The surface this binder covers on glycine cleavage system protein H from Crossiella is built from strands, neighbouring loops and the flanks of helices. It mixes leucines and aromatic rings with a few charged side chains. The binder is a nanobody (VHH) of 112 residues. All structures and binding outcomes here come from computation, and none has been measured.

Target sequence: MFVGHQTLRFTRDHTWVRLQGDTLRVGLTEVLTGGLTGLVEVGLPPLGGALHLLAPCGFLATRTWFGDLFTPAAGLVSERNELLFEDPGLVVRDPYESGWLFELRHTGDPLAGTLDGADYLELVSQVL

Starting nanobody: EVQLVESGGGLVQAGGSLRLSCVASGINFDLYDMAWYRQPPGNERDWVATILAGLGLRADSVKGRFTVSRDNAKNTLYLQMNSLEPEDTATYYCWDEIRKIWGQGTLVTVSS

Predicted complex (target, then binder):
Amino acid sequence: MFVGHQTLRFTRDHTWVRLQGDTLRVGLTEVLTGGLTGLVEVGLPPLGGALHLLAPCGFLATRTWFGDLFTPAAGLVSERNELLFEDPGLVVRDPYESGWLFELRHTGDPLAGTLDGADYLELVSQVL
Amino acid sequence: EVQLVESGGGLVQAGGSLRLSCVASGINFDLYDMAWYRQPPGNERDWVATILAGLGLRADSVKGRFTVSRDNAKNTLYLQMNSLEPEDTATYYCWDEIRKIWGQGTLVTVSS
């Protein structure tokens, strides 16, 4: 549950971010991954690639559909979770730990507009 | 009052690009399915692309050419259309699945 991850920040696009120095680790929240059935492939951005807001940086593919992924912040990809190439199901089974997607080196304030856990919970509860 | 307003349509040559915008008032894009549909002249409205919980899904007919995205700070849904073909000629509509609201549409004409 995302509630137990107090160091994380969240976006309205159901991503989580963890800031450690000048790197930002990015993953998906259970709100997004809870709707993923039959996930067969995760596409991740290339190492050293430049990520731009509003541009696809990766994808999720199931047997029946294909969805573009977007970055919560601009930056250069410094790491990516290559375990997902062999076991994409980690994204669903363990979204906040082993199911992380990629890390990037950011500039500026990558947390601008992000929500803490309490505010994200409030956002999600307004739907339910 | 909830309202969806599309813009960005126009006449473009085949192979060209356009970006459509849908500005929404009184709704929260982060929490709801928002979509683009298109209606070719004399035909039904067909699904083009959807933002579903932050993911950009799209129909096979536009795969690799169109990208749906969302700017939450501006309450704006975008459709980036590249490599346009004459069969892409249609009125493009923004759709809110939860509230069952259509926009007024924006016409895209792709000439050969």
């Amino acid at each position: 549950m995302f509630v137990g991850h107090q160091t994380l920040r969240f976006t309205r696009d159901h991503t989580w971010v963890r800031l450690q120095g000048d790197t930002l680790r990015v993953g998906l929240t259970e709100v997004l991954t809870g709707g993923l059935t039959g996930l067969v492939e995760v596409g991740l951005p290339p190492l050293g690639g430049a990520l731009h807001l509003l541009a696809p940086c990766g994808f999720l593919a199931t047997r029946t559909w294909f969805g573009d992924l977007f970055t919560p912040a601009a930056g250069l990809v410094s790491e990516r979770n290559e375990l997902l190439f062999e076991d994409p199901g980690l994204v669903v089974r363990d979204p906040y730990e082993s199911g992380w997607l990629f890390e990037l080196r950011h500039t500026g304030d990558p947390l601008a507009g992000t929500l803490d856990g309490a505010d994200y919970l409030e956002l999600v509860s307004q739907v339910l | 009052e909830v309202q969806l307003v599309e813009s960005g349509g126009g006449l473009v040559q085949a192979g060209g690009s356009l970006r459509l915008s849908c500005v929404a008032s009184g709704i929260n894009f982060d929490l709801y399915d928002m979509a683009w549909y298109r209606q070719p002249p004399g035909n039904e409205r067909d699904w083009v692309a959807t933002i579903l919980a932050g993911l950009g899904l799209r129909a096979d007919s536009v795969k690799g050419r169109f990208t749906v995205s969302r700017d939450n700070a501006k309450n704006t849904l975008y459709l980036q259309m590249n490599s346009l073909e004459p069969e892409d000629t249609a009125t493009y509509y923004c759709w809110d699945e939860i509230r069952k609201i259509w926009g007024q549409g924006t016409l895209v004409t792709v000439s050969s």

Residues are numbered sequentially along each chain, without an antibody numbering scheme. In the starting model, the nanobody's CDR2 loop lies along the target strand that runs from W65 to L69. CDR1 reaches the target's R12, and framework residues meet its D13, L54, P56 and F70. Each mutant is made from the template, meaning the best design so far, and is compared with it.

We begin in CDR1 with D30T. The binder's D30 rests against the target's R12 and forms a salt bridge with it. With D30T under evaluation, the prediction is a looser binder than the template. The mutant cannot be placed on the target with confidence, so it has no new contacts to read. Threonine is polar but uncharged, and the likely cost is the lost pairing with arginine.

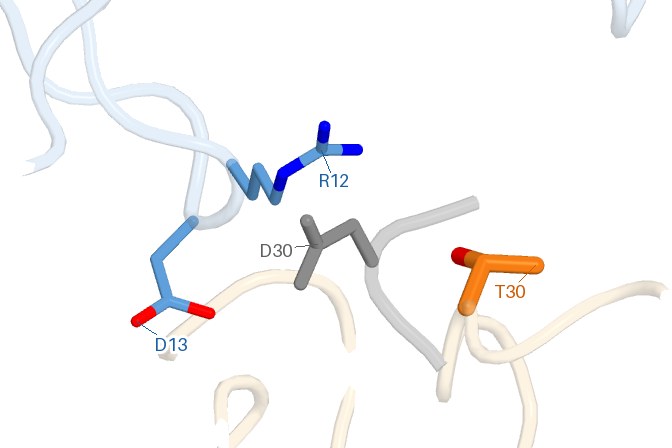
D30T overlaid on the template's pose near the target's R12 and D13, with the old side chain in gray, the new one in orange and target residues in blue. These views use one predicted model apiece and draw its polar contacts as dashes; the description keeps to bonds found in a majority of the models.

N28S shortens a nearby CDR1 residue that has no consistent contact with the target. Its predicted effect on affinity is detrimental, and the modelled complex becomes uncertain. The contacts do not explain this. Asparagine may help to shape the loop, since a residue can matter without touching the partner.

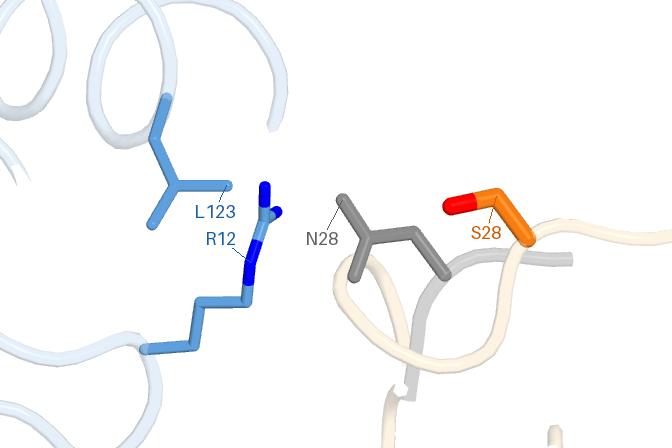
N28S, with the target's R12 and L123.

G54T takes us to CDR2, where the binder's glycine only grazes the target's D13, D68 and F70. The computed verdict is greatly reduced binding. No reliable binding arrangement emerges. Threonine branches right beside the backbone, so it plausibly crowds a spot where the loop runs close to the target, or prevents a bend that glycine allows.

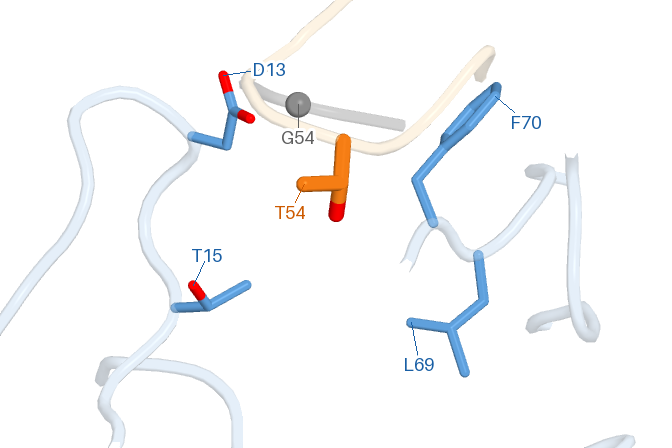
G54T, with the target's D13, T15, L69 and F70.

L31F+L57M alters both loops. The binder's L31, in CDR1, has no stable contact at this stage, while L57 lies against the target's G67. The pair is predicted to give a looser binder than the template, and its position on the target is unresolved. Both replacements stay hydrophobic, which suggests that shape matters too, but we cannot say which is responsible.

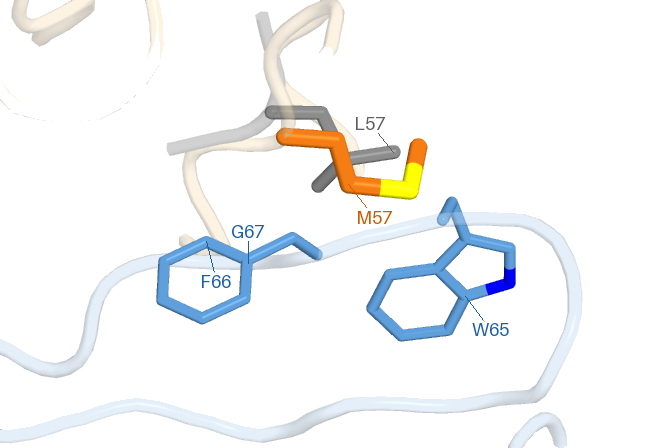
L57M, with the target's W65, F66 and G67.

G54S+G56N puts side chains on two CDR2 glycines. G54 brushes the target's D13, D68 and F70, and G56 makes a backbone-to-backbone hydrogen bond with its D68. The expected effect on affinity is strongly detrimental. The model offers no dependable pose. Either polar side chain might obstruct the close approach that backbone pairing requires, and their effects cannot be separated.

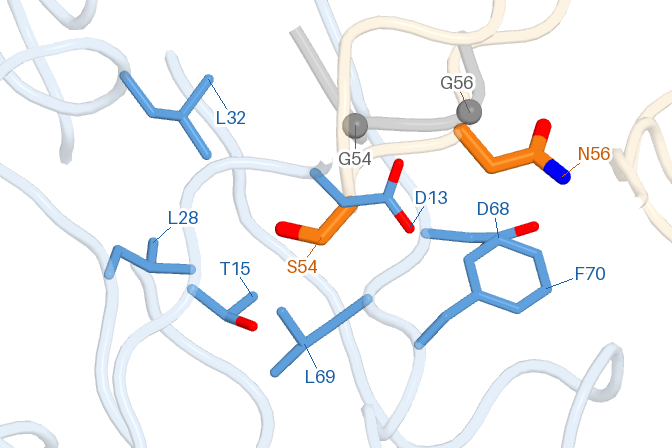
G54S+G56N, with target residues including D13, T15, D68, L69 and F70.

L52F swaps leucine for an aromatic ring at a CDR2 position with no regular target contact. The predicted verdict is improved binding, and this mutant becomes the template. F52 makes no regular contact either, so the interface offers no direct explanation. Perhaps the ring supports the loop from within the nanobody. In the new model, the binder's L57 lies against the target's W65, and its R58 reaches F66.

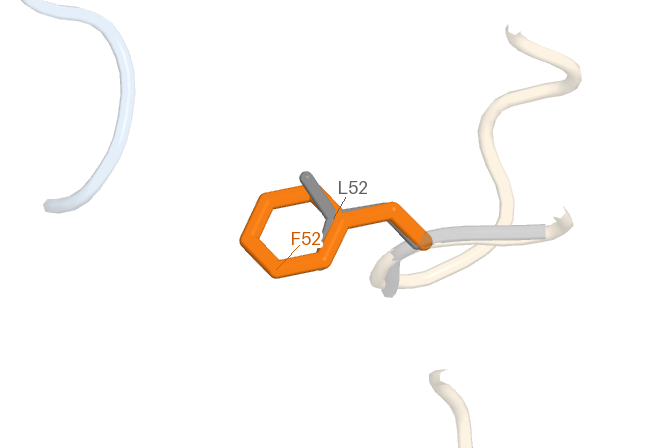
L52F, with no target residue close enough to be drawn.

L57Y+R58Y replaces those two binder residues. L57 touches the target's W65, while R58 leans on F66 and forms a salt bridge with D68. The resulting nanobody is predicted to bind far more loosely than the template, and it finds no trustworthy placement. Tyrosines might seem natural partners for an aromatic patch, but they are bulky and rigid, and neither supplies a positive charge for D68. Crowding, lost charge or both could be at work.

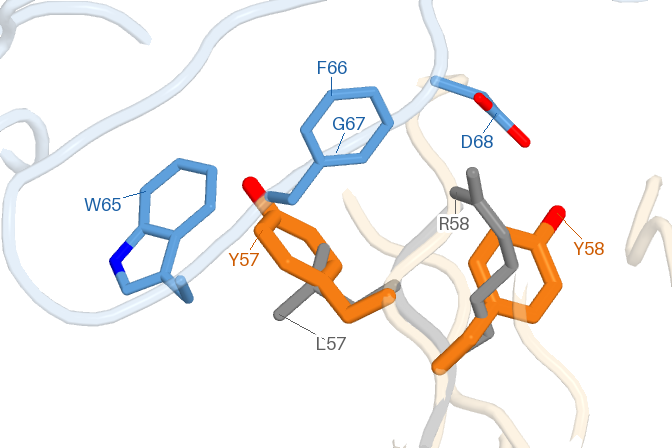
L57Y+R58Y overlaid on the template's pose, with the target's W65, F66, G67 and D68.

A53G removes one methyl group from CDR2, at a residue in light contact with the target's D13, H14 and L32. The computed effect on affinity is severely detrimental, and the pose is no longer well defined. Glycine gives the backbone more freedom and leaves a small gap, so alanine probably steadies the loop, fills space, or both. A light contact is no guarantee that a residue is dispensable.

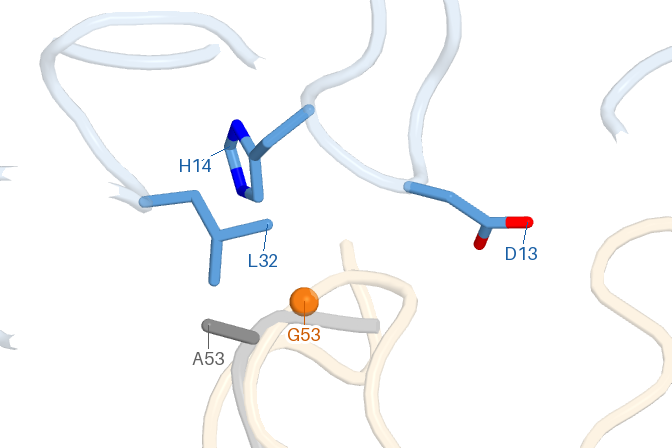
A53G, with the target's D13, H14 and L32.

G54A+L57I adds a methyl group at the glycine that skims the target's D13, D68 and F70, and moves the branch point of the leucine touching W65. The verdict from the prediction is improved binding, so both replacements enter the template alongside F52. A54 now forms backbone-to-backbone hydrogen bonds with the target's D13 and F70, and I57 keeps the W65 contact. Nearby, the binder's F52 meets the target's L32 and G35, and A53 settles against H14.

The whole loop appears better seated. Note that the new hydrogen bonds use backbone atoms that glycine also has, so alanine could help only indirectly, perhaps by restricting the loop's shape while adding less bulk than threonine. Neither replacement is tested alone, and the credit belongs to the pair.

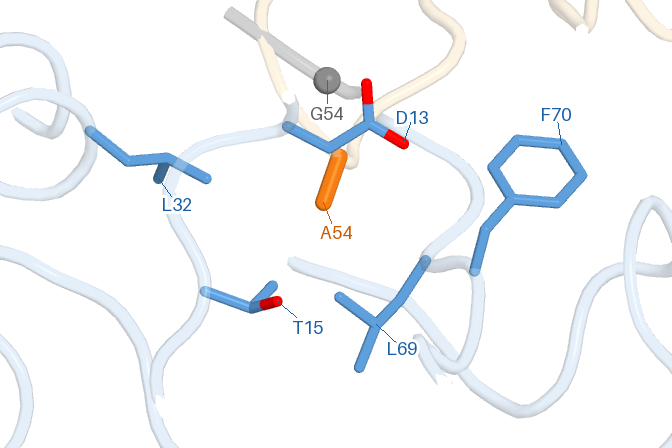
G54A, with the target's D13, T15, L32, L69 and F70.

Y32F removes a hydroxyl from a CDR1 residue that has no persistent target contact. The resulting binder is predicted to be about as tight as the template. F32 just reaches the target's H14, and the hydroxyl seems to contribute little. With no clear gain, the template keeps Y32.

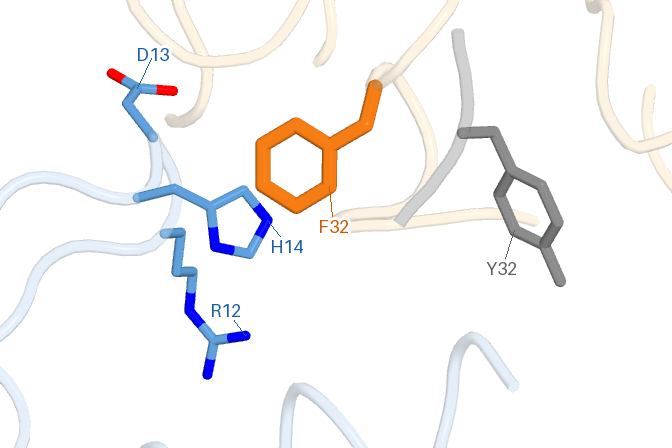
Y32F, with the target's R12, D13 and H14.

L31I+I57A changes two hydrophobic contacts. In the current template, the binder's L31 lies against the target's L123 and V127, and I57 against W65. The predicted effect on affinity is strongly detrimental, with no convincing model of the complex. Alanine probably leaves much of the tryptophan uncovered, and isoleucine at 31 may fit differently from leucine. The share of each is unknown.

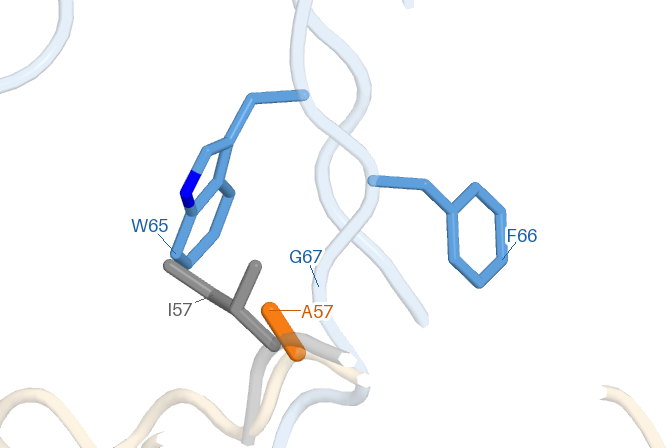
I57A, with the target's W65, F66 and G67.

F52Y+A54L enlarges two CDR2 side chains. F52 touches the target's L32 and G35, and A54 makes backbone hydrogen bonds with D13 and F70. The computed verdict is sharply reduced binding. The mutant's placement is too uncertain to interpret. Leucine may be too large for position 54, in keeping with the threonine result, though the added hydroxyl at 52 could also be unwelcome in nonpolar surroundings.

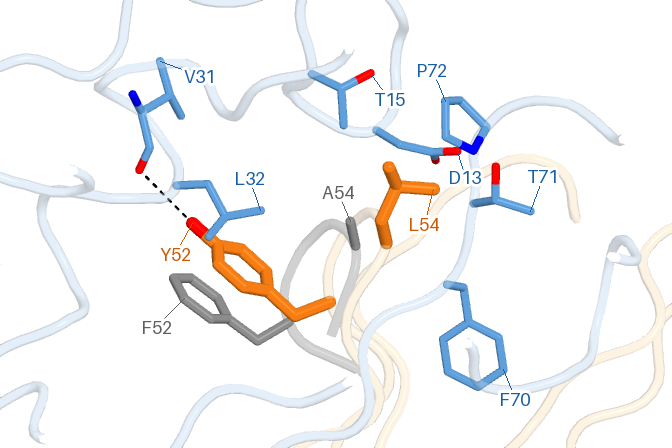
F52Y+A54L, with target residues including D13, T15, V31, L32 and F70.

Now consider L55Q+I57V. The binder's L55 nestles among the target's L32, L60, W65 and L69, and I57 adjoins the same tryptophan. This pair is predicted to make a much looser binder than the template, and no pose stands out as credible. Burying glutamine's polar amide in a hydrophobic pocket is usually costly, which makes L55Q the natural suspect. However, valine also trims the side chain at 57, so the blame remains shared.

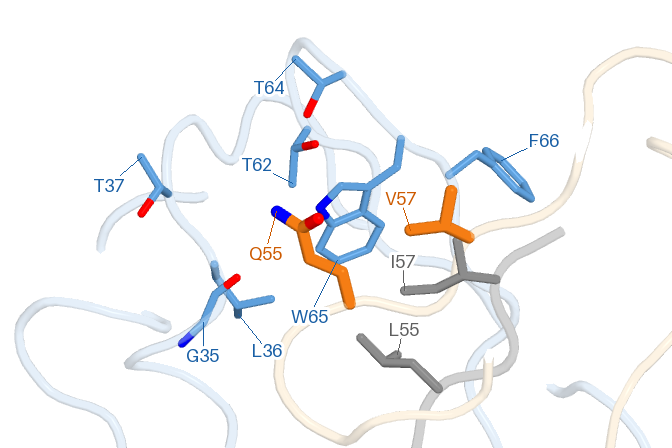
L55Q+I57V overlaid on the template's pose, with target residues including L36, T62, W65 and F66.

I57P changes the isoleucine beside the target's W65 on its own. The expected effect on affinity is heavily detrimental. Proline still touches W65, and the binder's A53 gains a contact with D13. Elsewhere, the binder's F52 loses the target's G35, R58 loses F66, and framework S69 loses F70. Proline constrains the backbone and lacks an amide hydrogen, so it probably distorts this stretch, with effects well beyond its own position.

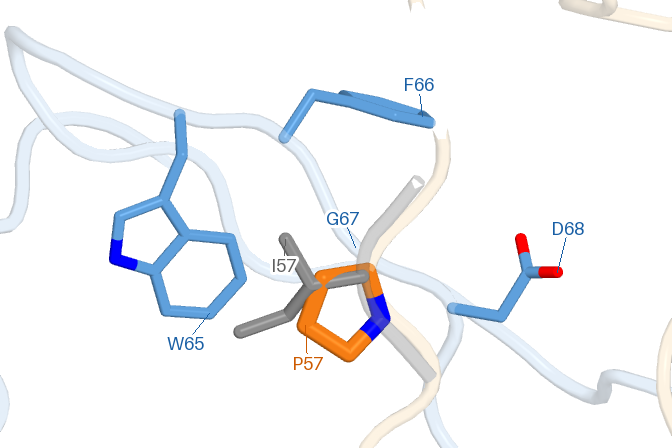
I57P, with the target's W65, F66, G67 and D68.

I57M puts an unbranched side chain in place of the same W65 partner. The predicted verdict is greatly reduced binding. Methionine keeps the W65 contact, and the only loss seen is between the binder's F52 and the target's G35, which hardly accounts for so large a drop. A flexible chain may brace the loop less well than isoleucine does. As with proline, touching the tryptophan is not enough.

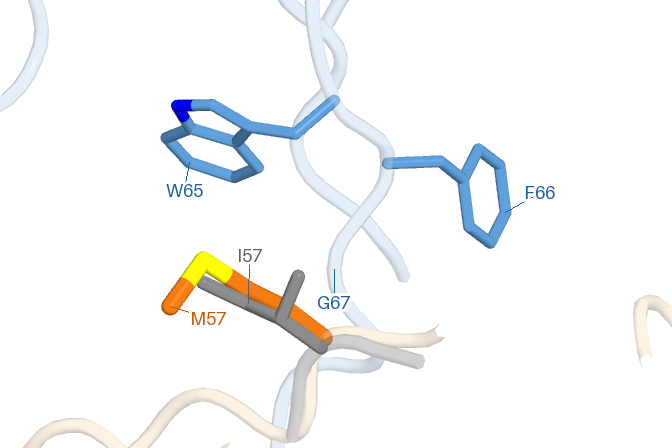
I57M, with the target's W65, F66 and G67.

R58K exchanges one positive side chain for another. In this template, R58 rests on the target's F66 but no longer shows its earlier salt bridge with D68. The resulting nanobody is predicted to be a tighter binder, and it becomes the template. K58 keeps the F66 contact, adds a backbone-to-backbone hydrogen bond with that residue and restores the salt bridge to D68. Framework K63 also reaches F66. The F52 contact with G35 disappears here too, so it is evidently not essential. The slimmer lysine may let the backbone approach the target strand while still delivering its charge.

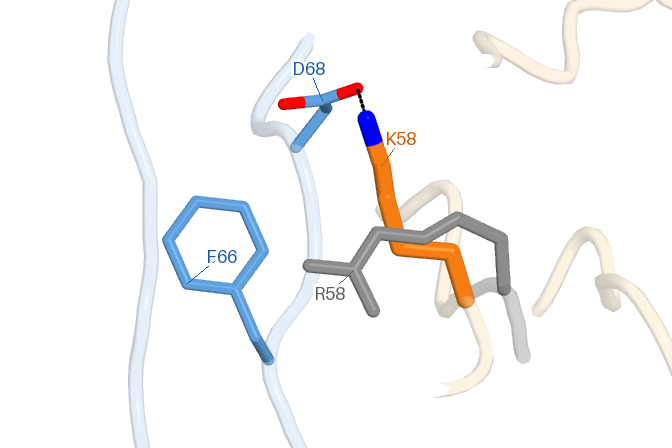
R58K, with the target's F66 and D68.

The best design overall therefore carries L52F+G54A+L57I+R58K, all in CDR2. It is predicted to bind far better than the starting nanobody, and its interface is modelled with confidence.

Final nanobody: EVQLVESGGGLVQAGGSLRLSCVASGINFDLYDMAWYRQPPGNERDWVATIFAALGIKADSVKGRFTVSRDNAKNTLYLQMNSLEPEDTATYYCWDEIRKIWGQGTLVTVSS

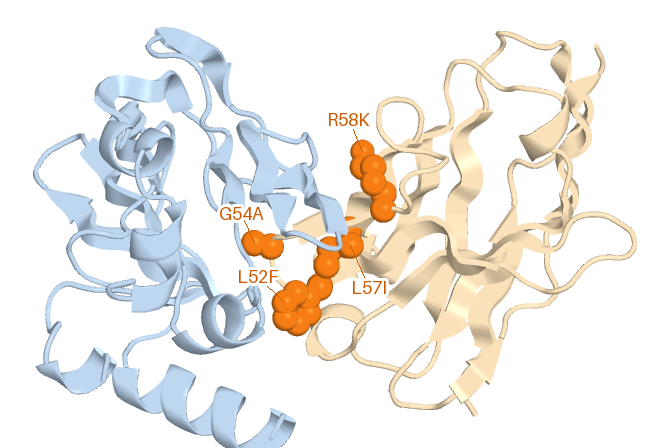
The whole final complex, with the target in pale blue, the binder in pale orange and the side chains that differ from the start as orange spheres.

For this target, the predictions favor a CDR2 loop that pairs its backbone with the target's: A54 with D13 and F70, G56 with D68, and K58 with F66. Small residues suit the close approach, with alanine at 53 and 54 and glycine at 56. Leucine at 55 fills the hydrophobic pocket of the target's L32, L60, W65 and L69, and isoleucine at 57 covers W65. Phenylalanine is preferred to leucine at 52, though it has no lasting target contact.

Around this core, the models favor complementary charges, with the binder's D30 facing R12, K58 facing D68 and framework R70 facing D13. Further framework contacts, untested by replacement, join the binder's K63, T67, S69 and D71 to the target's F66, P56, F70 and L54, respectively.

The predictions argue against threonine at 30 or 54, serine at 28, glycine at 53, and proline or methionine in place of I57. Less certainly, because these come only from paired replacements, they also discourage serine or leucine at 54, polar side chains at 55 and 56, shorter side chains at 57 and tyrosines at 57 and 58.